Reading a nanobody interface on a TetR family regulator

The target, a putative TetR family transcriptional regulator from Sphingomonadaceae: MARIQGLSQREQNKRNMRHAILKAARAKFEHAGIADTTMDEIAVAADVSRATLYNYFPSRSDIVAALVERMDDDFIALIYRHCDQPGSTAERIVALFTASARALEADADVTRRLVGISWQGWGGDIGVSRISRLMDAFVRLLGGPHGADDVRKDVDVRLIAEMLVSVYVGVIHNWYSADAYPLEKRLAAAGRVIAESVLAR

The starting binder, a nanobody: EVQLVESGGGVVQPGGSLRLSCVASRIILDLSVMAWYRQTPGNQRDWLATIGSYWYIEYADSVKGRFTVSRDNAKNTVYLQMNSLRPEDTALYYCRDLFNGYWGQGTLVTVSS

The predicted pose of the binder on its target:
């Protein structure tokens, strides 16, 4: 009995076109900024008609939302990579915070601009969904090896995850907001401090 | 059914290079987060590198500077370029779809003088 269905050629073509549009839009936003990039310029850069572009994305705001979603997918992937690491839950939290800083700083000019785009979608209904997705990823990290023994039981795990999201996102935002922010040192230190609040007594 | 197929393994001298490929069937990799692992007999699989769908690239310290992960979405393929190979890099190399948990079958790399 087959469990996995492959995408039809038409569905694959739609995903490829959507990807091409997002890639072109990202490049335009990085070069000229969101406010100074028009839908027509994106259509030209993606080599699609204006009608085709609007069929995929009704507005520039819809394109920004889609880019933010892909940005968040990669943050969630980074968290997932650390969920199954051996060692204590505190060690996994510190390792995640450190690795996140290193990944962002590895191409800081690019990633700082992407974080800036991402931050525009933090409020409102989109922001609530983004927080929930990140919280779910941190809940998974808290349930990794030794979590049953070393994570406190007197606090709802979803509240703990929310605290982790808040510290994680907040420190990254501080890095985005400042030119010479020592992200690895600050994020690793924040990770060590918050990890102590997670531990069973 | 989704399959991940690694290729490009072989025998190479110390200091040499190999390029591994991971081709997916029946899914589009451009939305996937892909990772490379390796395994020696009797040991757990060791994580080497991850490539996200957008901005995320990460390497294990043991391979940073020597290995490079990349993707070609048109070919539905992820690559691992391995340079400055050492005898301790001898292993079975796997690709993995991190979100969905799929593993490839593995491709053998042997580094020997």
């Amino acid at each position: 009995m087959a469990r996995i269905q492959g995408l039809s050629q038409r569905e694959q073509n739609k995903r490829n076109m959507r990807h091409a549009i997002l890639k072109a839009a990202r490049a335009k936003f990085e070069h000229a900024g969101i406010a100074d990039t028009t839908m027509d310029e994106i259509a030209v850069a993606a080599d699609v008609s204006r009608a085709t572009l609007y069929n995929y994305f009704p507005s520039r705001s819809d394109i920004v939302a889609a880019l933010v979603e892909r940005m968040d997918d990669d943050f969630i992937a980074l968290i997932y990579r650390h969920c199954d690491q051996p060692g204590s839950t505190a060690e996994r939290i510190v390792a995640l915070f450190t690795a996140s800083a290193r990944a962002l700083e590895a191409d800081a000019d690019v990633t700082r601009r992407l974080v800036g785009i991402s931050w525009q979608g933090w409020g409102g209904d989109i922001g609530v969904s983004r927080i929930s997705r990140l919280m779910d990823a941190f809940v998974r990290l808290l349930g990794g090896p030794h979590g049953a023994d070393d994570v406190r039981k007197d606090v709802d795990v979803r509240l703990i995850a929310e605290m982790l999201v808040s510290v994680y996102v907040g420190v990254i935002h501080n890095w985005y907001s400042a030119d010479a922010y020592p992200l690895e040192k600050r994020l690793a230190a924040a990770g060590r401090v918050i990890a102590e609040s997670v531990l069973a007594r | 059914e989704v399959q991940l197929v690694e290729s490009g393994g072989g025998v190479v001298q110390p200091g040499g290079s190999l390029r591994l490929s991971c081709v997916a069937s029946r899914i589009i990799l451009d939305l996937s987060v892909m990772a490379w692992y390796r395994q020696t007999p009797g040991n757990q699989r060791d994580w080497l590198a991850t490539i996200g769908s957008y901005w995320y690239i990460e390497y294990a310290d043991s391979v940073k500077g020597r290995f490079t992960v990349s993707r070609d979405n048109a070919k539905n393929t992820v690559y691992l370029q391995m340079n400055s190979l050492r005898p301790e890099d001898t292993a079975l190399y796997y690709c993995r779809d991190l979100f969905n948990g799929y593993w490839g079958q593995g491709t053998l790399v042997t580094v020997s003088s």

The site is a largely helical surface where the target's charged R70, D74 and R81 lie beside nonpolar M71, F75, L78, A103, L104 and L114. The starting binder meets it mainly through CDR2. Numbering is sequential along each chain and follows no antibody scheme. All structures and outcomes here are computed predictions, untested by experiment. Each step mutates the parent, meaning the best design so far, and is compared with it.

Step 1. What does E58Y do in the binder's CDR2? Result: Predicted binding is sharply reduced. E58 forms a salt bridge with target R81, which uncharged tyrosine cannot reproduce. The variant has no reliable placement on the target, so whether the lost charge or the added bulk matters is unclear.

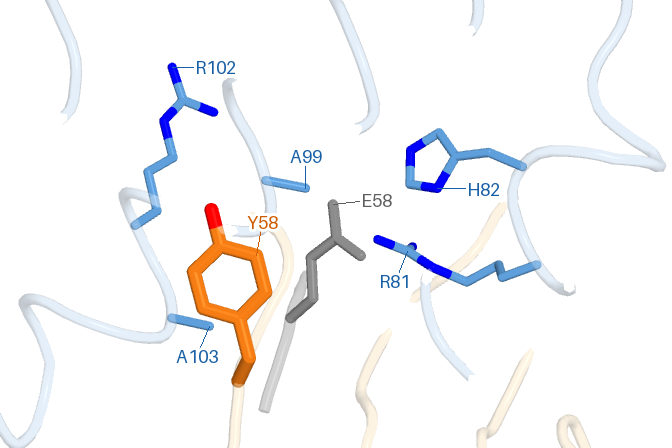
E58Y near target R81, H82 and R102, with the old side chain gray, the new one orange and target residues blue. The close-ups each come from a single predicted structure, whose polar contacts are dashed; the discussion ignores those that don't recur across predictions.

Step 2. How does L31I fare in CDR1? Result: It is predicted to be neutral. L31 only grazes target R70, and isoleucine makes no consistent contact, although binder D30 now touches target H19. Exchanging similar nonpolar side chains at the interface's edge seems to matter little, and the parent stays.

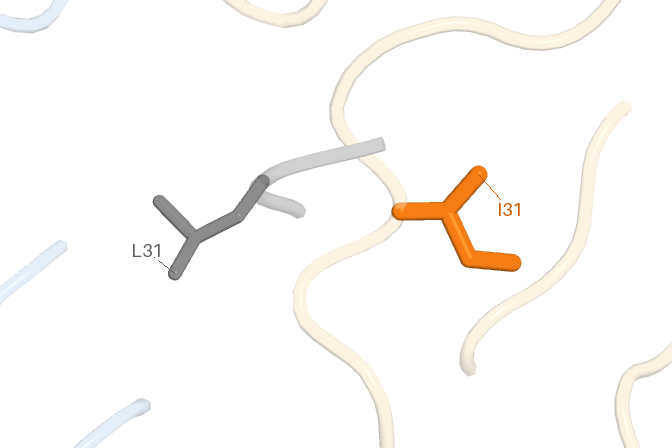
L31I, with the old binder overlaid on the new pose and no target residue near enough to draw.

Step 3. What follows from L31D in CDR1 with Y54A in CDR2? Result: Predicted affinity is higher, and this becomes the parent. D31 forms salt bridges with target R18 and R70, a natural match for a carboxylate. A54 gives up tyrosine's contacts with target R26, L67 and L114, but still touches R70 and M71 and keeps its backbone hydrogen bond to D74. Binder S53 gains a hydrogen bond to the target R70 backbone, while binder E58 loses its salt bridge. Neither mutation can be credited alone.

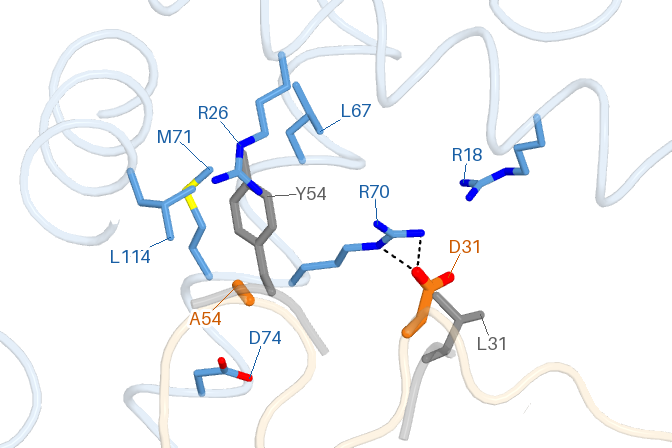
L31D and Y54A with target R18, R26, R70, M71 and D74.

Step 4. How does CDR2 respond to G52S with Y56R? Result: The pair is expected to hurt badly, and no credible binding arrangement emerges. In the parent, G52 just brushes target D74, while Y56 lies against D74, A77 and L78. Serine may crowd a tight turn, or arginine may suit the partly nonpolar patch poorly.

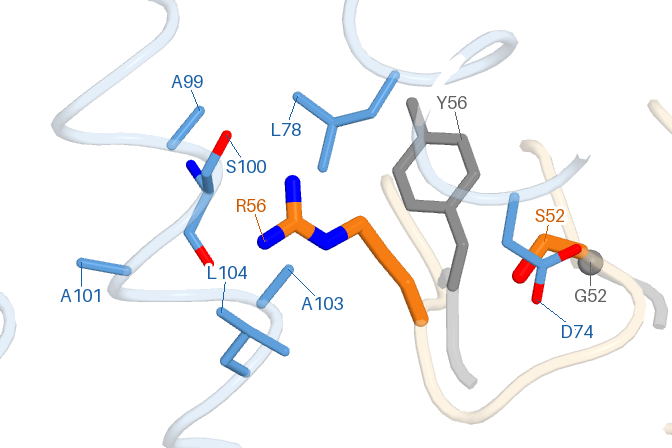
G52S and Y56R overlaid on the earlier design's pose, near target D74, L78 and A103.

Step 5. What about R26L in CDR1 with W55R in CDR2? Result: Predicted binding is reduced. Binder W55 nestles among target F75, L78, A103, L104, T111 and L114, and hydrogen-bonds to the M71 backbone. Arginine merely skims target A106, and the binder repositions. Binder position 26 also exchanges its contacts with target Q5 and G6 for a backbone hydrogen bond to R15. A charge probably fits the nonpolar pocket poorly, though R26L may contribute.

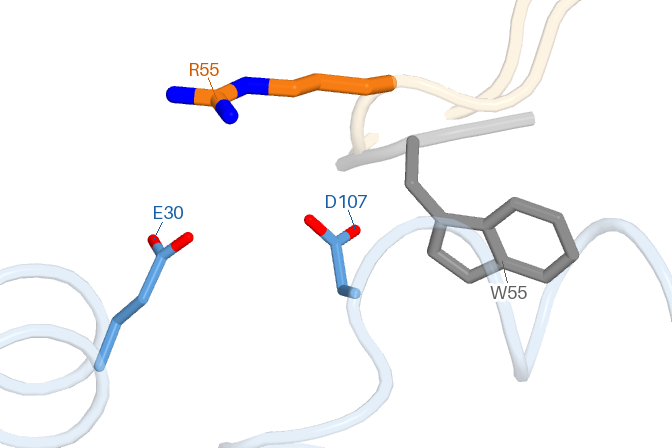
W55R near target E30 and D107, with the old binder overlaid on the new pose.

Step 6. What is the effect of F99L in CDR3? Result: It is predicted to be beneficial and is carried forward. Leucine touches the same target residues as phenylalanine: D73, I76, A77 and Y80. Elsewhere, binder D30 trades a salt bridge with target R15 for a hydrogen bond to H19, and binder W55 loses touch with L78. The smaller side chain may settle more easily against the helix, but the contacts offer no clear explanation.

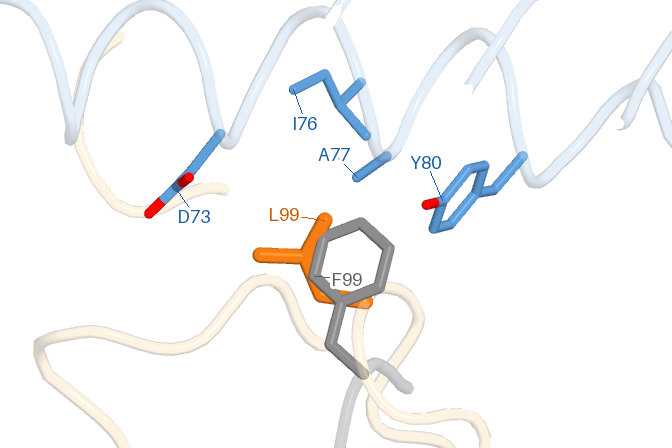
F99L with target D73, I76, A77 and Y80.

Step 7. What happens with A54Y in CDR2 and L99W in CDR3? Result: Predicted affinity is lower. Y54 again reaches target L67 and L114 but lacks alanine's backbone hydrogen bond to target R26. W99 keeps contact with target D73, I76 and Y80 and loses A77. Either ring could be responsible, and touching more of the target evidently guarantees no gain.

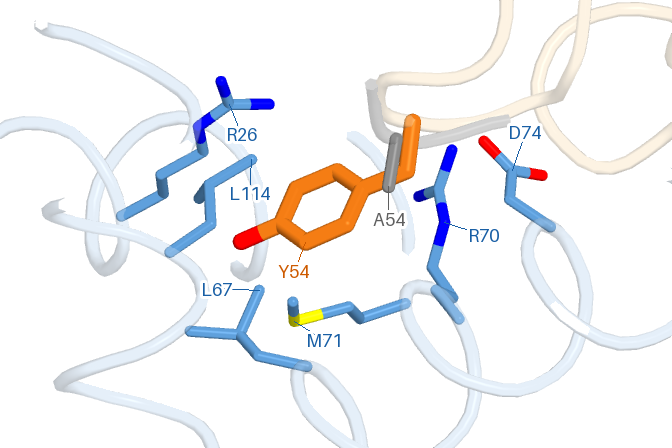
A54Y with target R26, L67, R70, M71 and L114.

Step 8. How do S53L and W55Y fare together in CDR2? Result: Predicted binding is essentially unchanged, so the parent stays. L53 replaces serine's side-chain hydrogen bonds with packing against target R70 and D73. Y55 loses the hydrogen bond to the target M71 backbone and contact with F75 and L114, yet still meets M71, A103, L104 and T111. The pocket seems to accept another aromatic ring.

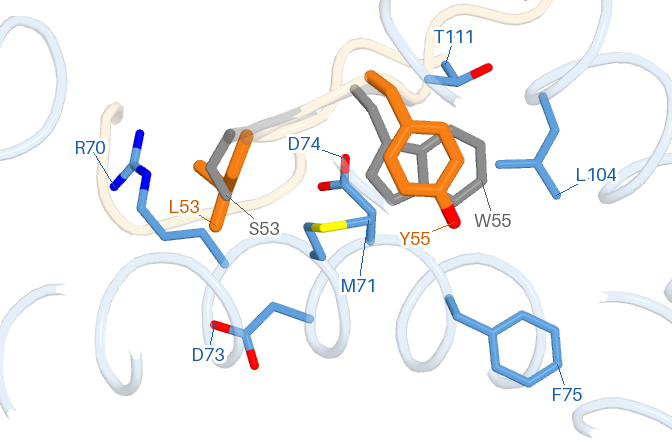
S53L and W55Y with target R70, M71, D73, F75 and L104.

Step 9. What does S53G do by itself in CDR2? Result: The mutation is predicted to be neutral and is not kept. Serine's hydroxyl bonds to target D74 and the R70 backbone disappear, while glycine's backbone still hydrogen-bonds to these residues. The main chain appears to do the important work here.

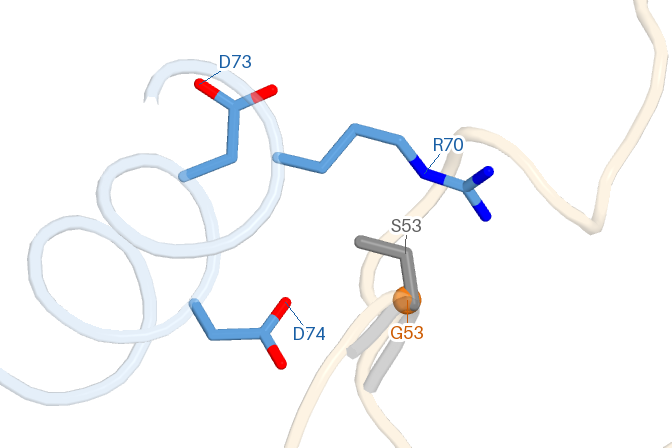
S53G with target R70, D73 and D74.

Step 10. What comes of S53K with Y56L in CDR2? Result: Predicted binding is improved, making this the parent. K53 retains the backbone hydrogen bonds and adds a salt bridge with target D73, though its positive charge lies near R70. L56 loses tyrosine's hydrogen bond to target R81 and contact with A103, but stays against D74 and L78. Binder L98 now reaches R81. The gain could come from either mutation.

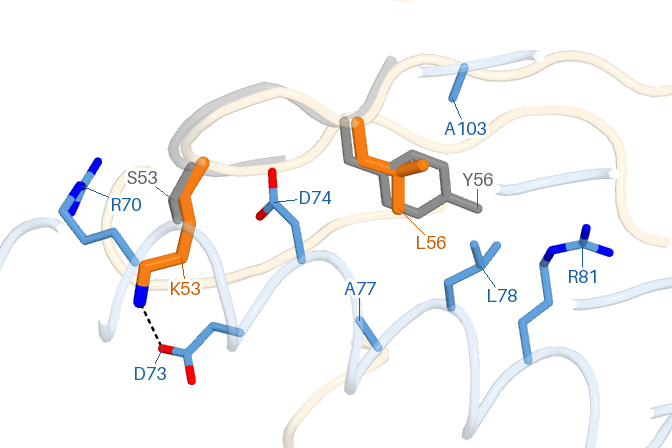
S53K and Y56L with target R70, D73, D74, L78 and R81.

Step 11. How does D30S play out in CDR1? Result: Predicted affinity is about the same, and D30 stays. Serine gives up the salt bridge with target R70 and the contacts with H19, keeping only a backbone hydrogen bond to R70. Neighboring binder D31 may supply enough negative charge.

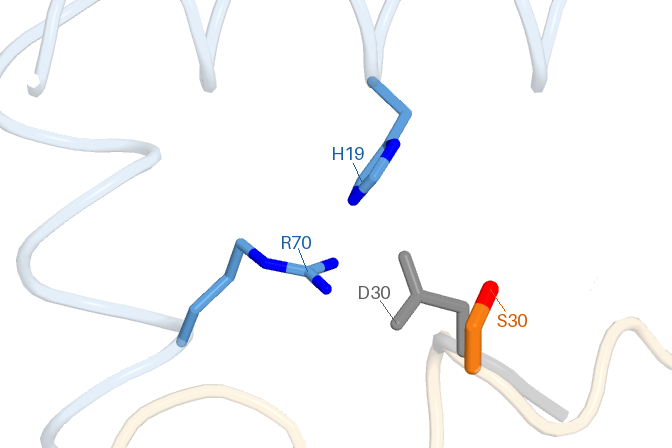
D30S with target H19 and R70.

Step 12. What if D30S is combined with A54V in CDR2? Result: This pair is also predicted to be neutral and is set aside. S30 behaves as before. V54 keeps alanine's contacts and extends to target L114, while binder K53 loses its backbone hydrogen bond to R70. Since D30S alone changes little, valine appears tolerated without adding anything.

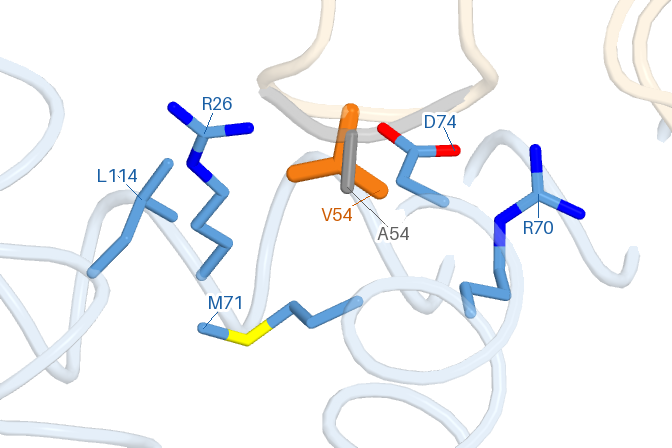
A54V with target R26, R70, M71, D74 and L114.

Step 13. What follows from V33L in CDR1 with L56P in CDR2? Result: The pair is predicted to be strongly deleterious. L33 adds target D73 to valine's contacts with D74 and A77. P56 leaves target D74 and L78 for D107 and T111. Proline has no backbone NH to donate, which plausibly explains the lost hydrogen bond to D74, although the larger L33 may share the blame.

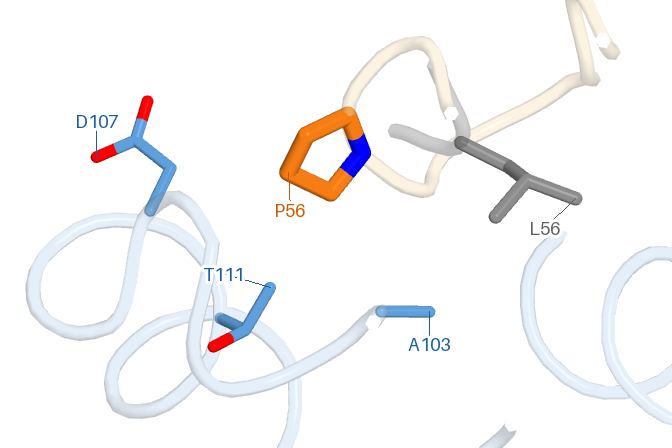
L56P near target A103, D107 and T111, with the old binder overlaid on the new pose.

Step 14. How do V33Y in CDR1 and T50Y in CDR2 fare? Result: Predicted affinity is much lower. Y33 hydrogen-bonds to the target D73 backbone and still touches A77, but leaves D74. Y50 rests against target R81, which threonine hardly reaches. The binder moves, and its S25 and R26 lose hold of target Q5. Together the rings may be too bulky for the original fit.

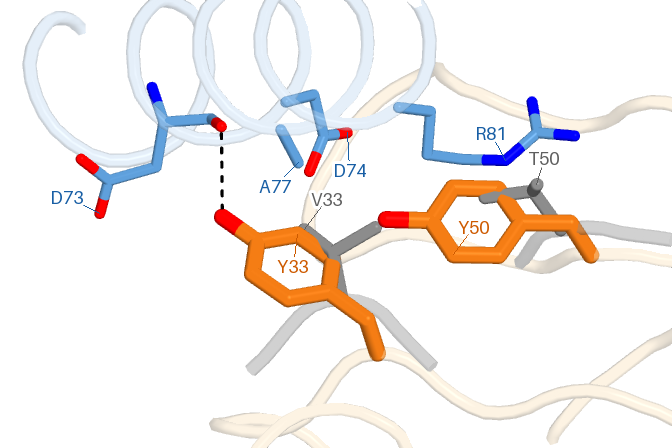
V33Y and T50Y with target D73, D74, A77 and R81.

Step 15. What does K53N do in CDR2? Result: Predicted binding is effectively unchanged, and the parent stays. Asparagine loses the salt bridge with target D73 and the backbone hydrogen bond to R70, but keeps the one to D74. It also removes a positive charge beside R70, so the effects may cancel. This hints that Y56L matters in step 10, without proving it.

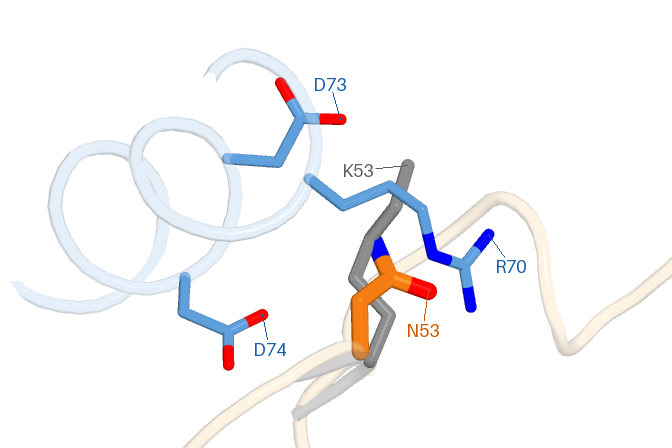
K53N with target R70, D73 and D74.

The best design comes from step 10 and carries L31D, S53K, Y54A, Y56L and F99L. Its predicted binding is far better than the start's, with a confidently modelled interface.

Its sequence: EVQLVESGGGVVQPGGSLRLSCVASRIILDDSVMAWYRQTPGNQRDWLATIGKAWLIEYADSVKGRFTVSRDNAKNTVYLQMNSLRPEDTALYYCRDLLNGYWGQGTLVTVSS

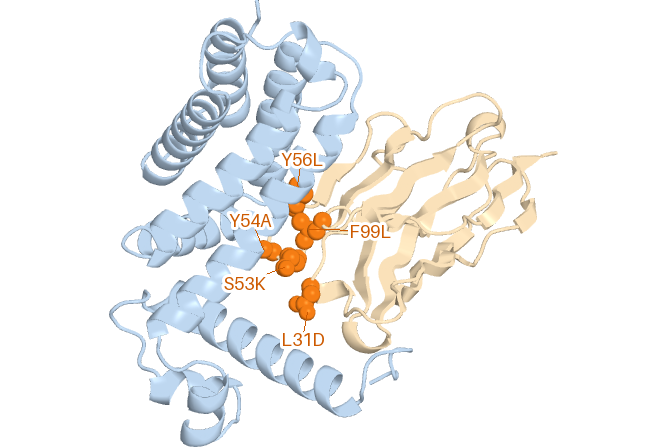
The final complex, target pale blue and binder pale orange, with side chains that differ from the start as orange spheres.

The predictions favor a binder whose CDR2 backbone, from positions 53 to 56, hydrogen-bonds to target D74. Position 53 tolerates varied side chains, while the favored designs have small alanine or valine at 54. Position 55 suits an aromatic ring among target M71, A103 and L104, and 56 suits leucine against L78.

Around this core, the predictions favor leucine over phenylalanine at binder 99, beside target D73 and A77. The best design also sets binder D31 against target R15 and R70, whereas the charge at binder 30 appears dispensable. Binder E58, facing target R81, is worth keeping, though its salt bridge is absent from one improved design.

The predictions argue against tyrosine at binder 58. More tentatively, since these mutations come in pairs, they disfavor arginine at 55 or 56, proline at 56, serine at 52, larger side chains at 33 and 50, and large rings at 54 and 99 together.